MqsR is an mRNA-cleaving toxin from Escherichia coli. The site considered here spans helices, loops and a strand, mixing acidic side chains with hydrophobic patches and accessible backbone.

Target sequence: MEKRTPHTRLSQVKKLVNAGQVRTTRSALLNADELGLDFDGMCNVIIGLSESDFYKSMTTYSDHTIWQDVYRPRLVTGQVYLKITVIHDVLIVSFKEK

Starting antibody Fv: VH: QVQLQESGPGLVKPSETLSLTCTVSGFSGSPRQIHWVRQAPGKGLEWLGVISSSGRTGYNTPFTSRLTISVDTSKNQFSLKLSSVTAADTAVYYCARMGRSGLDHWGQGTLVTVSS VL: EIVLTQSPDFQSVTPKEKVTITCRASQSTAKSLHWYQQKPDQSPKLLIKHASTLASGIPSRFSGSGSGTDFTLTINSLEAEDAATYYCQQNLLLYMTFGQGTKLEIK

The predicted pose of the binder on its target:
Amino acid sequence: MEKRTPHTRLSQVKKLVNAGQVRTTRSALLNADELGLDFDGMCNVIIGLSESDFYKSMTTYSDHTIWQDVYRPRLVTGQVYLKITVIHDVLIVSFKEK
Amino acid sequence: QVQLQESGPGLVKPSETLSLTCTVSGFSGSPRQIHWVRQAPGKGLEWLGVISSSGRTGYNTPFTSRLTISVDTSKNQFSLKLSSVTAADTAVYYCARMGRSGLDHWGQGTLVTVSS
Amino acid sequence: EIVLTQSPDFQSVTPKEKVTITCRASQSTAKSLHWYQQKPDQSPKLLIKHASTLASGIPSRFSGSGSGTDFTLTINSLEAEDAATYYCQQNLLLYMTFGQGTKLEIK
Repeated sequence: MEKRTPHTRLSQVKKLVNAGQVRTTRSALLNADELGLDFDGMCNVIIGLSESDFYKSMTTYSDHTIWQDVYRPRLVTGQVYLKITVIHDVLIVSFKEK
Repeated sequence: QVQLQESGPGLVKPSETLSLTCTVSGFSGSPRQIHWVRQAPGKGLEWLGVISSSGRTGYNTPFTSRLTISVDTSKNQFSLKLSSVTAADTAVYYCARMGRSGLDHWGQGTLVTVSS
Repeated sequence: EIVLTQSPDFQSVTPKEKVTITCRASQSTAKSLHWYQQKPDQSPKLLIKHASTLASGIPSRFSGSGSGTDFTLTINSLEAEDAATYYCQQNLLLYMTFGQGTKLEIK
């Protein structure tokens, strides 16, 4: 399922990230490393997001009750595909070149 | 250990194209991002642009019309071309590798003088 | 574009003193603010990343603090080898920018 509005407000996402309530998948971490970003760098990209970076929200393939918000920020070498899930904290699910 | 070395002509005539090569060695895996930074004599650092490991580029706004950054992966060589140079382009040119959120390896720099 | 303004431009300092250098950003950089040291006739060297994290091999007398627009580099007990020019740098937005530099000289 998809929708054109964020499942979690960007302001709440930033609040959680600023409070350190954020983690990442290994694949997102490895992809971000190719972009010259460590975990703190990935968090800074999230803090720098604007609402215009939002692309879509969609449910996970395995559980239609879990929503994922997708952002497409433009970094120095081009757009990236940034996918997050928020249950209690922010999980960075995907962080890769578009 | 990672090493970067800039090379190219030290003297370039006005209106011509400045052309430099950065050779990267001593790494395993992806070369990551390579950045170009210059420093005019007695002045500060000025970021020029970047190329990613996939070949995607980003250029600082004043240079978008004159700057081309490229890579030859078969030689681990990164190139910078700056067209239509003037005396204002006289500087030490550095290439630097982006580590984990910082430029942690720099070349020694090469001075390019733009003079008639 | 984010402009980084450092203070002071130049400072004459005495060994063993505490030295503070500031960097002010024209827009918030969150913690995506980094510090470099450049000794005369040398390439820049990464000193601090993410405002406060020491880079590998950097002595603990160096520290950084700040978030958003106001950042500080501190050298707690200056050594003669710390005579250099120091630059802040941000990479939060599309472009990487550097401050104008702060030159430290030993009295």

Binder residues are marked HC (heavy chain) or LC (light chain) and numbered sequentially along each chain; unmarked residues belong to MqsR. Initially, the HC reaches Asp33 through Asp38, the loop around Thr77, and Glu97, while the LC meets Asp38, the helix around Asn44, and Arg74 and Leu75. Every structure and binding outcome here is computed, and none is measured.

## Mutant 1: Two histidines

What happens with HC Arg32His and HC Ser54His?

Prediction: The mutant performs about the same in silico, so the start remains the working design. In CDR-H1, HC His32 gives up arginine's salt bridge to Asp33. In CDR-H2, HC His54 hydrogen-bonds to Glu97, as serine does. The bridge appears dispensable here.

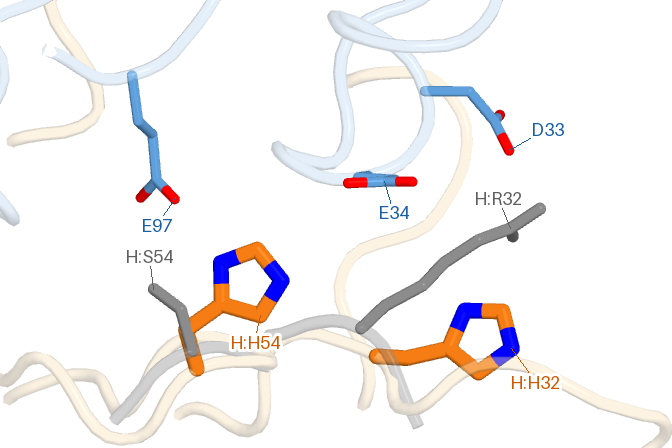
HC Arg32His and HC Ser54His near Asp33, Glu34 and Glu97, with old side chains gray, new ones orange and target residues blue. Dashes in these pictures mark polar contacts in a single prediction; the description keeps to bonds found in a majority of the models.

## Mutant 2: Moving a charge

How do HC Arg56Gln and HC Ser101Lys fare?

Prediction: They are predicted to weaken binding and are dropped. HC Arg56 forms a salt bridge with Glu97 and hydrogen-bonds to the Thr77 and Gln79 backbones; glutamine offers only a hydrogen bond to Glu97. In CDR-H3, lysine trades serine's hydrogen bonds with Gly36 and Asp38 for a bridge to Asp40. The pose shifts, and either replacement could be responsible.

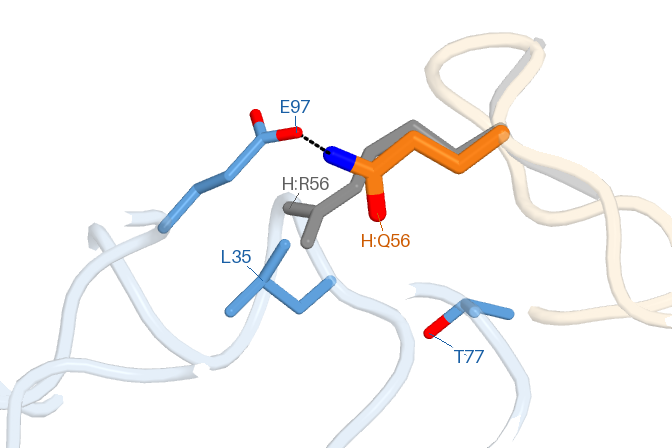
HC Arg56Gln near Leu35, Thr77 and Glu97, with the old binder overlaid on the new pose.

## Mutant 3: Adjacent serines

Do HC Ser52Lys and HC Ser53Thr make a difference in CDR-H2?

Prediction: Computed binding is essentially unchanged, and neither is kept. Lysine retains the Thr77 contact, reaches Leu35 and pairs with Glu97. However, threonine loses serine's hydrogen bond to Glu34, and HC Ser54 releases Glu97. Gains and losses may cancel.

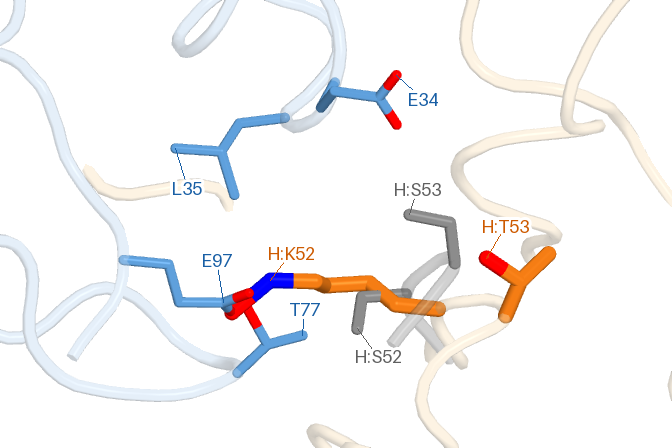
HC Ser52Lys and HC Ser53Thr beside Glu34, Leu35, Thr77 and Glu97.

## Mutant 4: A ring in CDR-L3

What does LC Leu93Phe do?

Prediction: It slightly outperforms the start in silico and becomes the working design. Leucine has no steady target contact, whereas phenylalanine grazes Gly48, Arg74, Leu75 and Val76. The larger ring may loosely fill space between helix and loop.

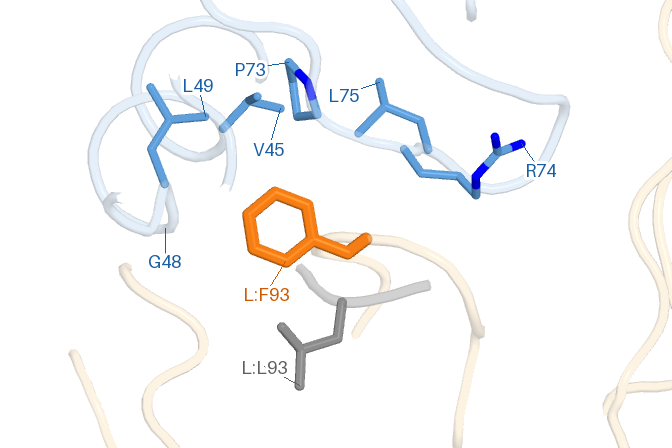
LC Leu93Phe among Val45, Gly48, Pro73, Arg74 and Leu75.

## Mutant 5: Hydroxyls in CDR-H1

What follows from HC Arg32Tyr with HC Gln33Thr?

Prediction: The pair roughly ties the working design in silico and is set aside. Tyrosine loses the Asp33 salt bridge, and threonine merely brushes Leu35, whose backbone glutamine hydrogen-bonds. New contacts elsewhere, including a backbone hydrogen bond between HC Arg100 and Asp38, may compensate.

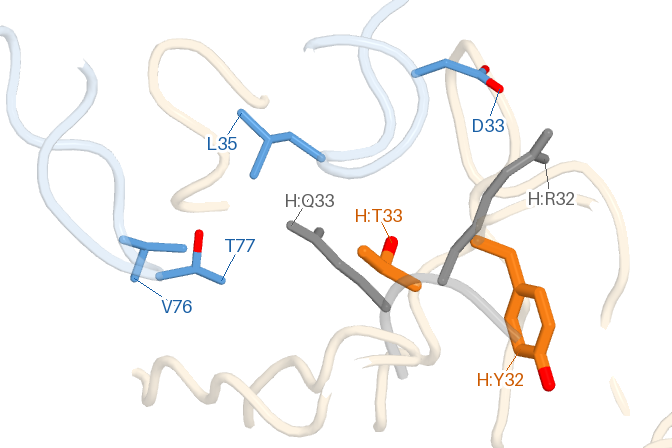
HC Arg32Tyr and HC Gln33Thr with Asp33, Leu35, Val76 and Thr77.

## Mutant 6: A serine on each chain

How does the design respond to HC Ser52Arg and LC Ser32Ala?

Prediction: Binding is predicted to strengthen, and both carry forward. HC Ser52 has no steady contact in the working design, while arginine lies against Thr77 and forms a salt bridge with Glu97. LC Ala32 preserves serine's contact with Asn44. Arginine's reach and charge offer a plausible explanation, but its effect is not isolated.

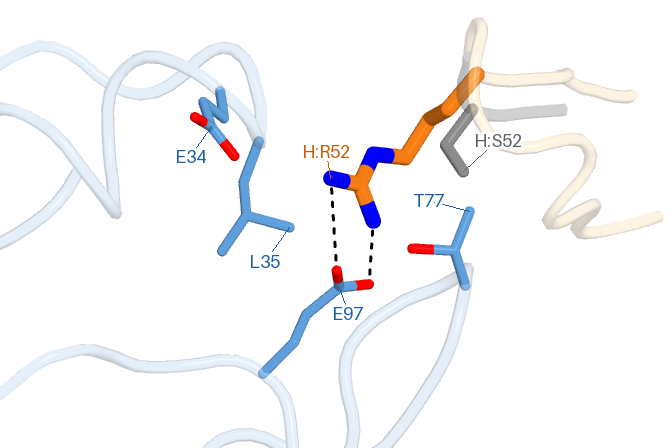
HC Ser52Arg near Glu34, Leu35, Thr77 and Glu97.

## Mutant 7: Isoleucine and asparagine

What about HC Gln33Ile together with HC Gly58Asn?

Prediction: This mutant outperforms the working design in silico and takes its place. Isoleucine exchanges a hydrogen bond to the Leu35 backbone for nonpolar contact with that residue. In CDR-H2, where glycine only skims Val76 and Thr77, asparagine hydrogen-bonds to the Val76 backbone. Both pairings make chemical sense, and either or both may help.

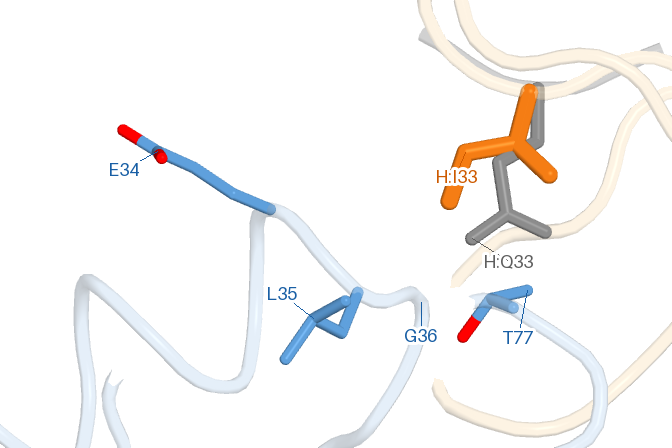
HC Gln33Ile beside Glu34, Leu35, Gly36 and Thr77.

## Mutant 8: Relocating an arginine

Where do HC Arg52Leu and HC Gly99Arg leave the design?

Prediction: Modelled binding stays about level, and neither is adopted. Leucine keeps the Thr77 contact but loses the Glu97 bridge and a hydrogen bond to the Glu34 backbone. HC Arg99 brushes Gly36, as glycine does, and also Asp33. A renewed hydrogen bond from HC Ser54 to Glu97 may soften the loss.

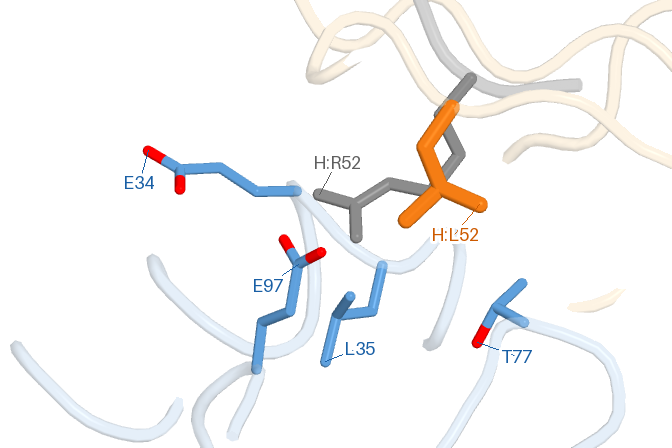
HC Arg52Leu with Glu34, Leu35, Thr77 and Glu97.

## Mutant 9: An amide in CDR-H3

What is the effect of HC Met98Gln alone?

Prediction: It underperforms in silico, so methionine stays. Methionine rests against Gly36, while glutamine makes only glancing contact with Leu35, Gly36 and Thr77. HC Ile33 also loses Leu35, and HC Ser101 loses its hydrogen bonds to the Gly36 and Asp38 backbones. A polar amide probably fits this spot less well, unsettling its neighbours.

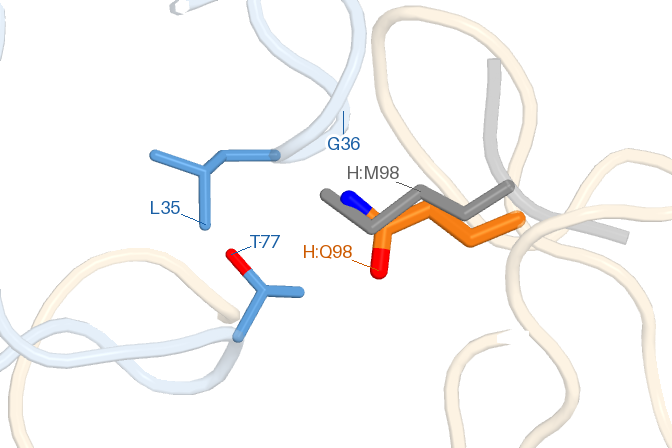
HC Met98Gln near Leu35, Gly36 and Thr77.

## Mutant 10: One base for another

Does HC Arg100Lys matter?

Prediction: There is little change in silico, and arginine is retained. Both side chains lie against Asp38, suggesting that this contact does not require arginine's guanidinium group.

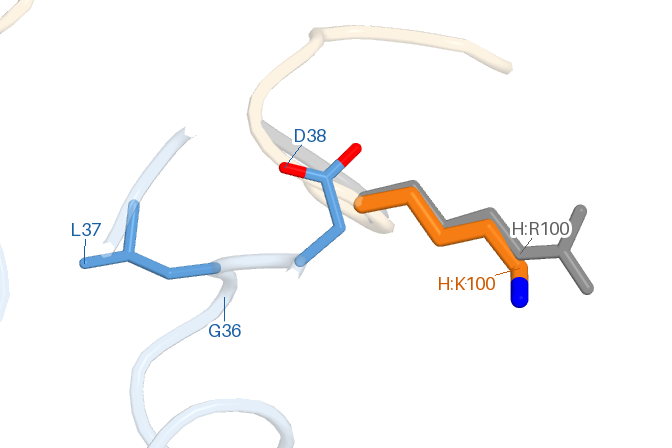
HC Arg100Lys alongside Gly36, Leu37 and Asp38.

## Mutant 11: A framework position

How does LC Lys49Leu compare?

Prediction: It roughly matches the working design in silico and is not kept. Lysine's salt bridge to Asp38 disappears, and leucine finds no steady partner. Such a bridge may contribute little overall, since charged groups also interact well with water.

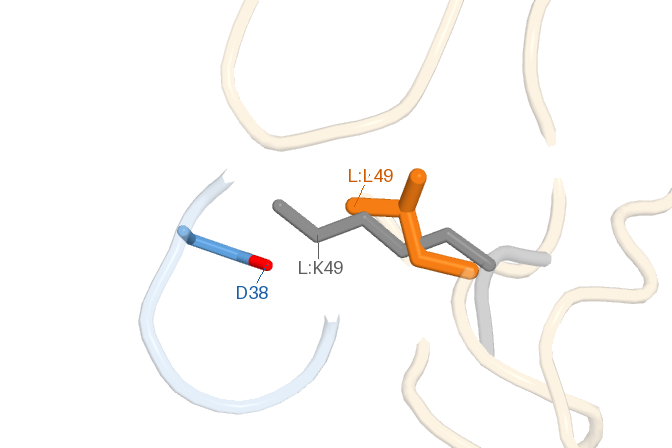
LC Lys49Leu and the target's Asp38.

## Mutant 12: Opposite charges

What comes of combining HC Gly99Lys and LC Leu94Glu?

Prediction: Together they are predicted to strengthen binding slightly, and both enter the working design. Lysine, like glycine, only grazes Gly36. Glutamate keeps leucine's contact and backbone hydrogen bond with Arg74. Its negative charge could suit that arginine, but no salt bridge appears between them. Elsewhere, HC Arg32 pairs with Glu34 and HC Met98 reaches Val76, while some LC contacts vanish. The contacts do not clearly explain the gain.

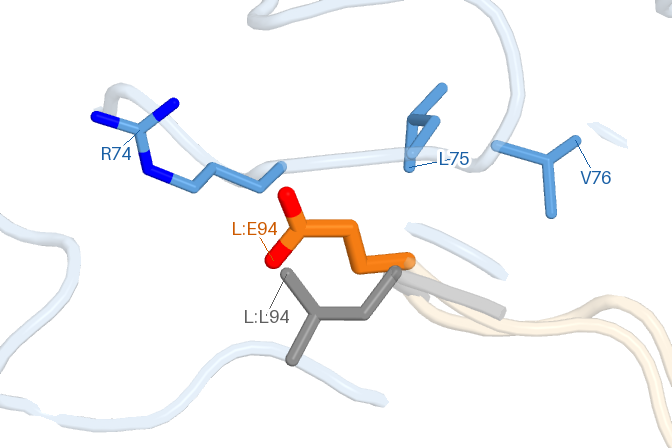
LC Leu94Glu beside Arg74, Leu75 and Val76.

## Mutant 13: Smaller side chains

What if HC Arg100Gly accompanies LC Phe93Asn?

Prediction: Computed binding holds about steady, and the working design stands. Glycine loses arginine's backbone hydrogen bond with Gly36 and only skims Asp38. Asparagine gives up the Gly48 contact but preserves the backbone hydrogen bond with Val76. A new salt bridge from HC Lys99 to Asp33 may offset the losses.

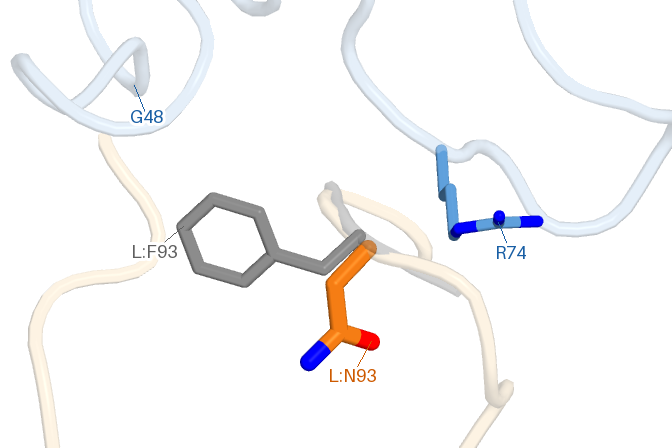
LC Phe93Asn near Gly48 and Arg74.

## Mutant 14: Leucine in CDR-L1

How does LC Ala30Leu fare against the target helix?

Prediction: The replacement is predicted to weaken binding, so alanine remains. Alanine touches both Asn44 and Ile47, whereas leucine keeps only Ile47, and the LC Lys31 backbone loses its hydrogen bond to Asn44. The extra bulk probably holds the loop away from the helix.

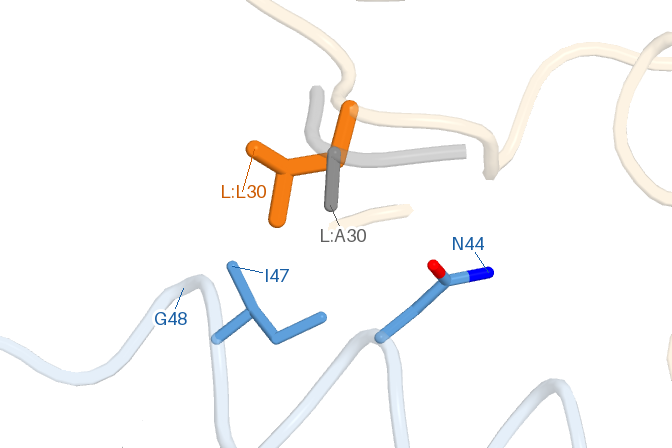
LC Ala30Leu with Asn44, Ile47 and Gly48.

## The resulting design

The best design is mutant 12, which far outperforms the start in silico. It carries HC Gln33Ile, HC Ser52Arg, HC Gly58Asn, HC Gly99Lys, LC Ser32Ala, LC Leu93Phe and LC Leu94Glu.

Final sequences: VH: QVQLQESGPGLVKPSETLSLTCTVSGFSGSPRIIHWVRQAPGKGLEWLGVIRSSGRTNYNTPFTSRLTISVDTSKNQFSLKLSSVTAADTAVYYCARMKRSGLDHWGQGTLVTVSS VL: EIVLTQSPDFQSVTPKEKVTITCRASQSTAKALHWYQQKPDQSPKLLIKHASTLASGIPSRFSGSGSGTDFTLTINSLEAEDAATYYCQQNLFEYMTFGQGTKLEIK

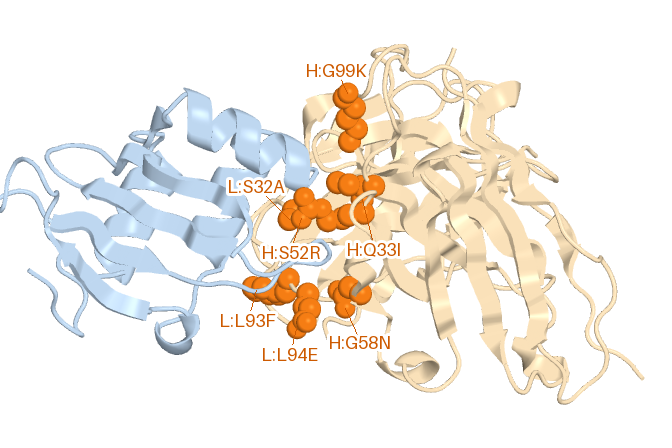
The final complex, with MqsR pale blue, the binder pale orange and side chains that differ from the start as orange spheres.

## What MqsR wants from a binder

The predictions favor nonpolar side chains against Leu35, Gly36, Val76 and Thr77, supplied by HC Ile33, HC Trp47, HC Val50 and HC Met98. Of these, only methionine's value is tested alone. They also favor hydrogen bonds to the target's backbone: HC Ser101 at Gly36 and Asp38, HC Asn58 at Val76, and the CDR-L3 main chain at Arg74 and Val76. Beside Asn44, small residues such as LC Ala30 and LC Ala32 fit, while near Gly48, LC Phe93 has a slight edge over leucine.

HC Arg52 and HC Arg56 complement Glu97, but salt bridges alone are a poor guide: mutants lacking those of HC Arg32, HC Arg52 or LC Lys49 hold level in silico. The predictions argue against a polar amide in place of HC Met98, leucine's bulk in place of LC Ala30, and combining HC Arg56Gln with HC Ser101Lys. Each of those mutants loses hydrogen bonds involving backbone atoms, suggesting that a close fit matters more here than an extra charge pair.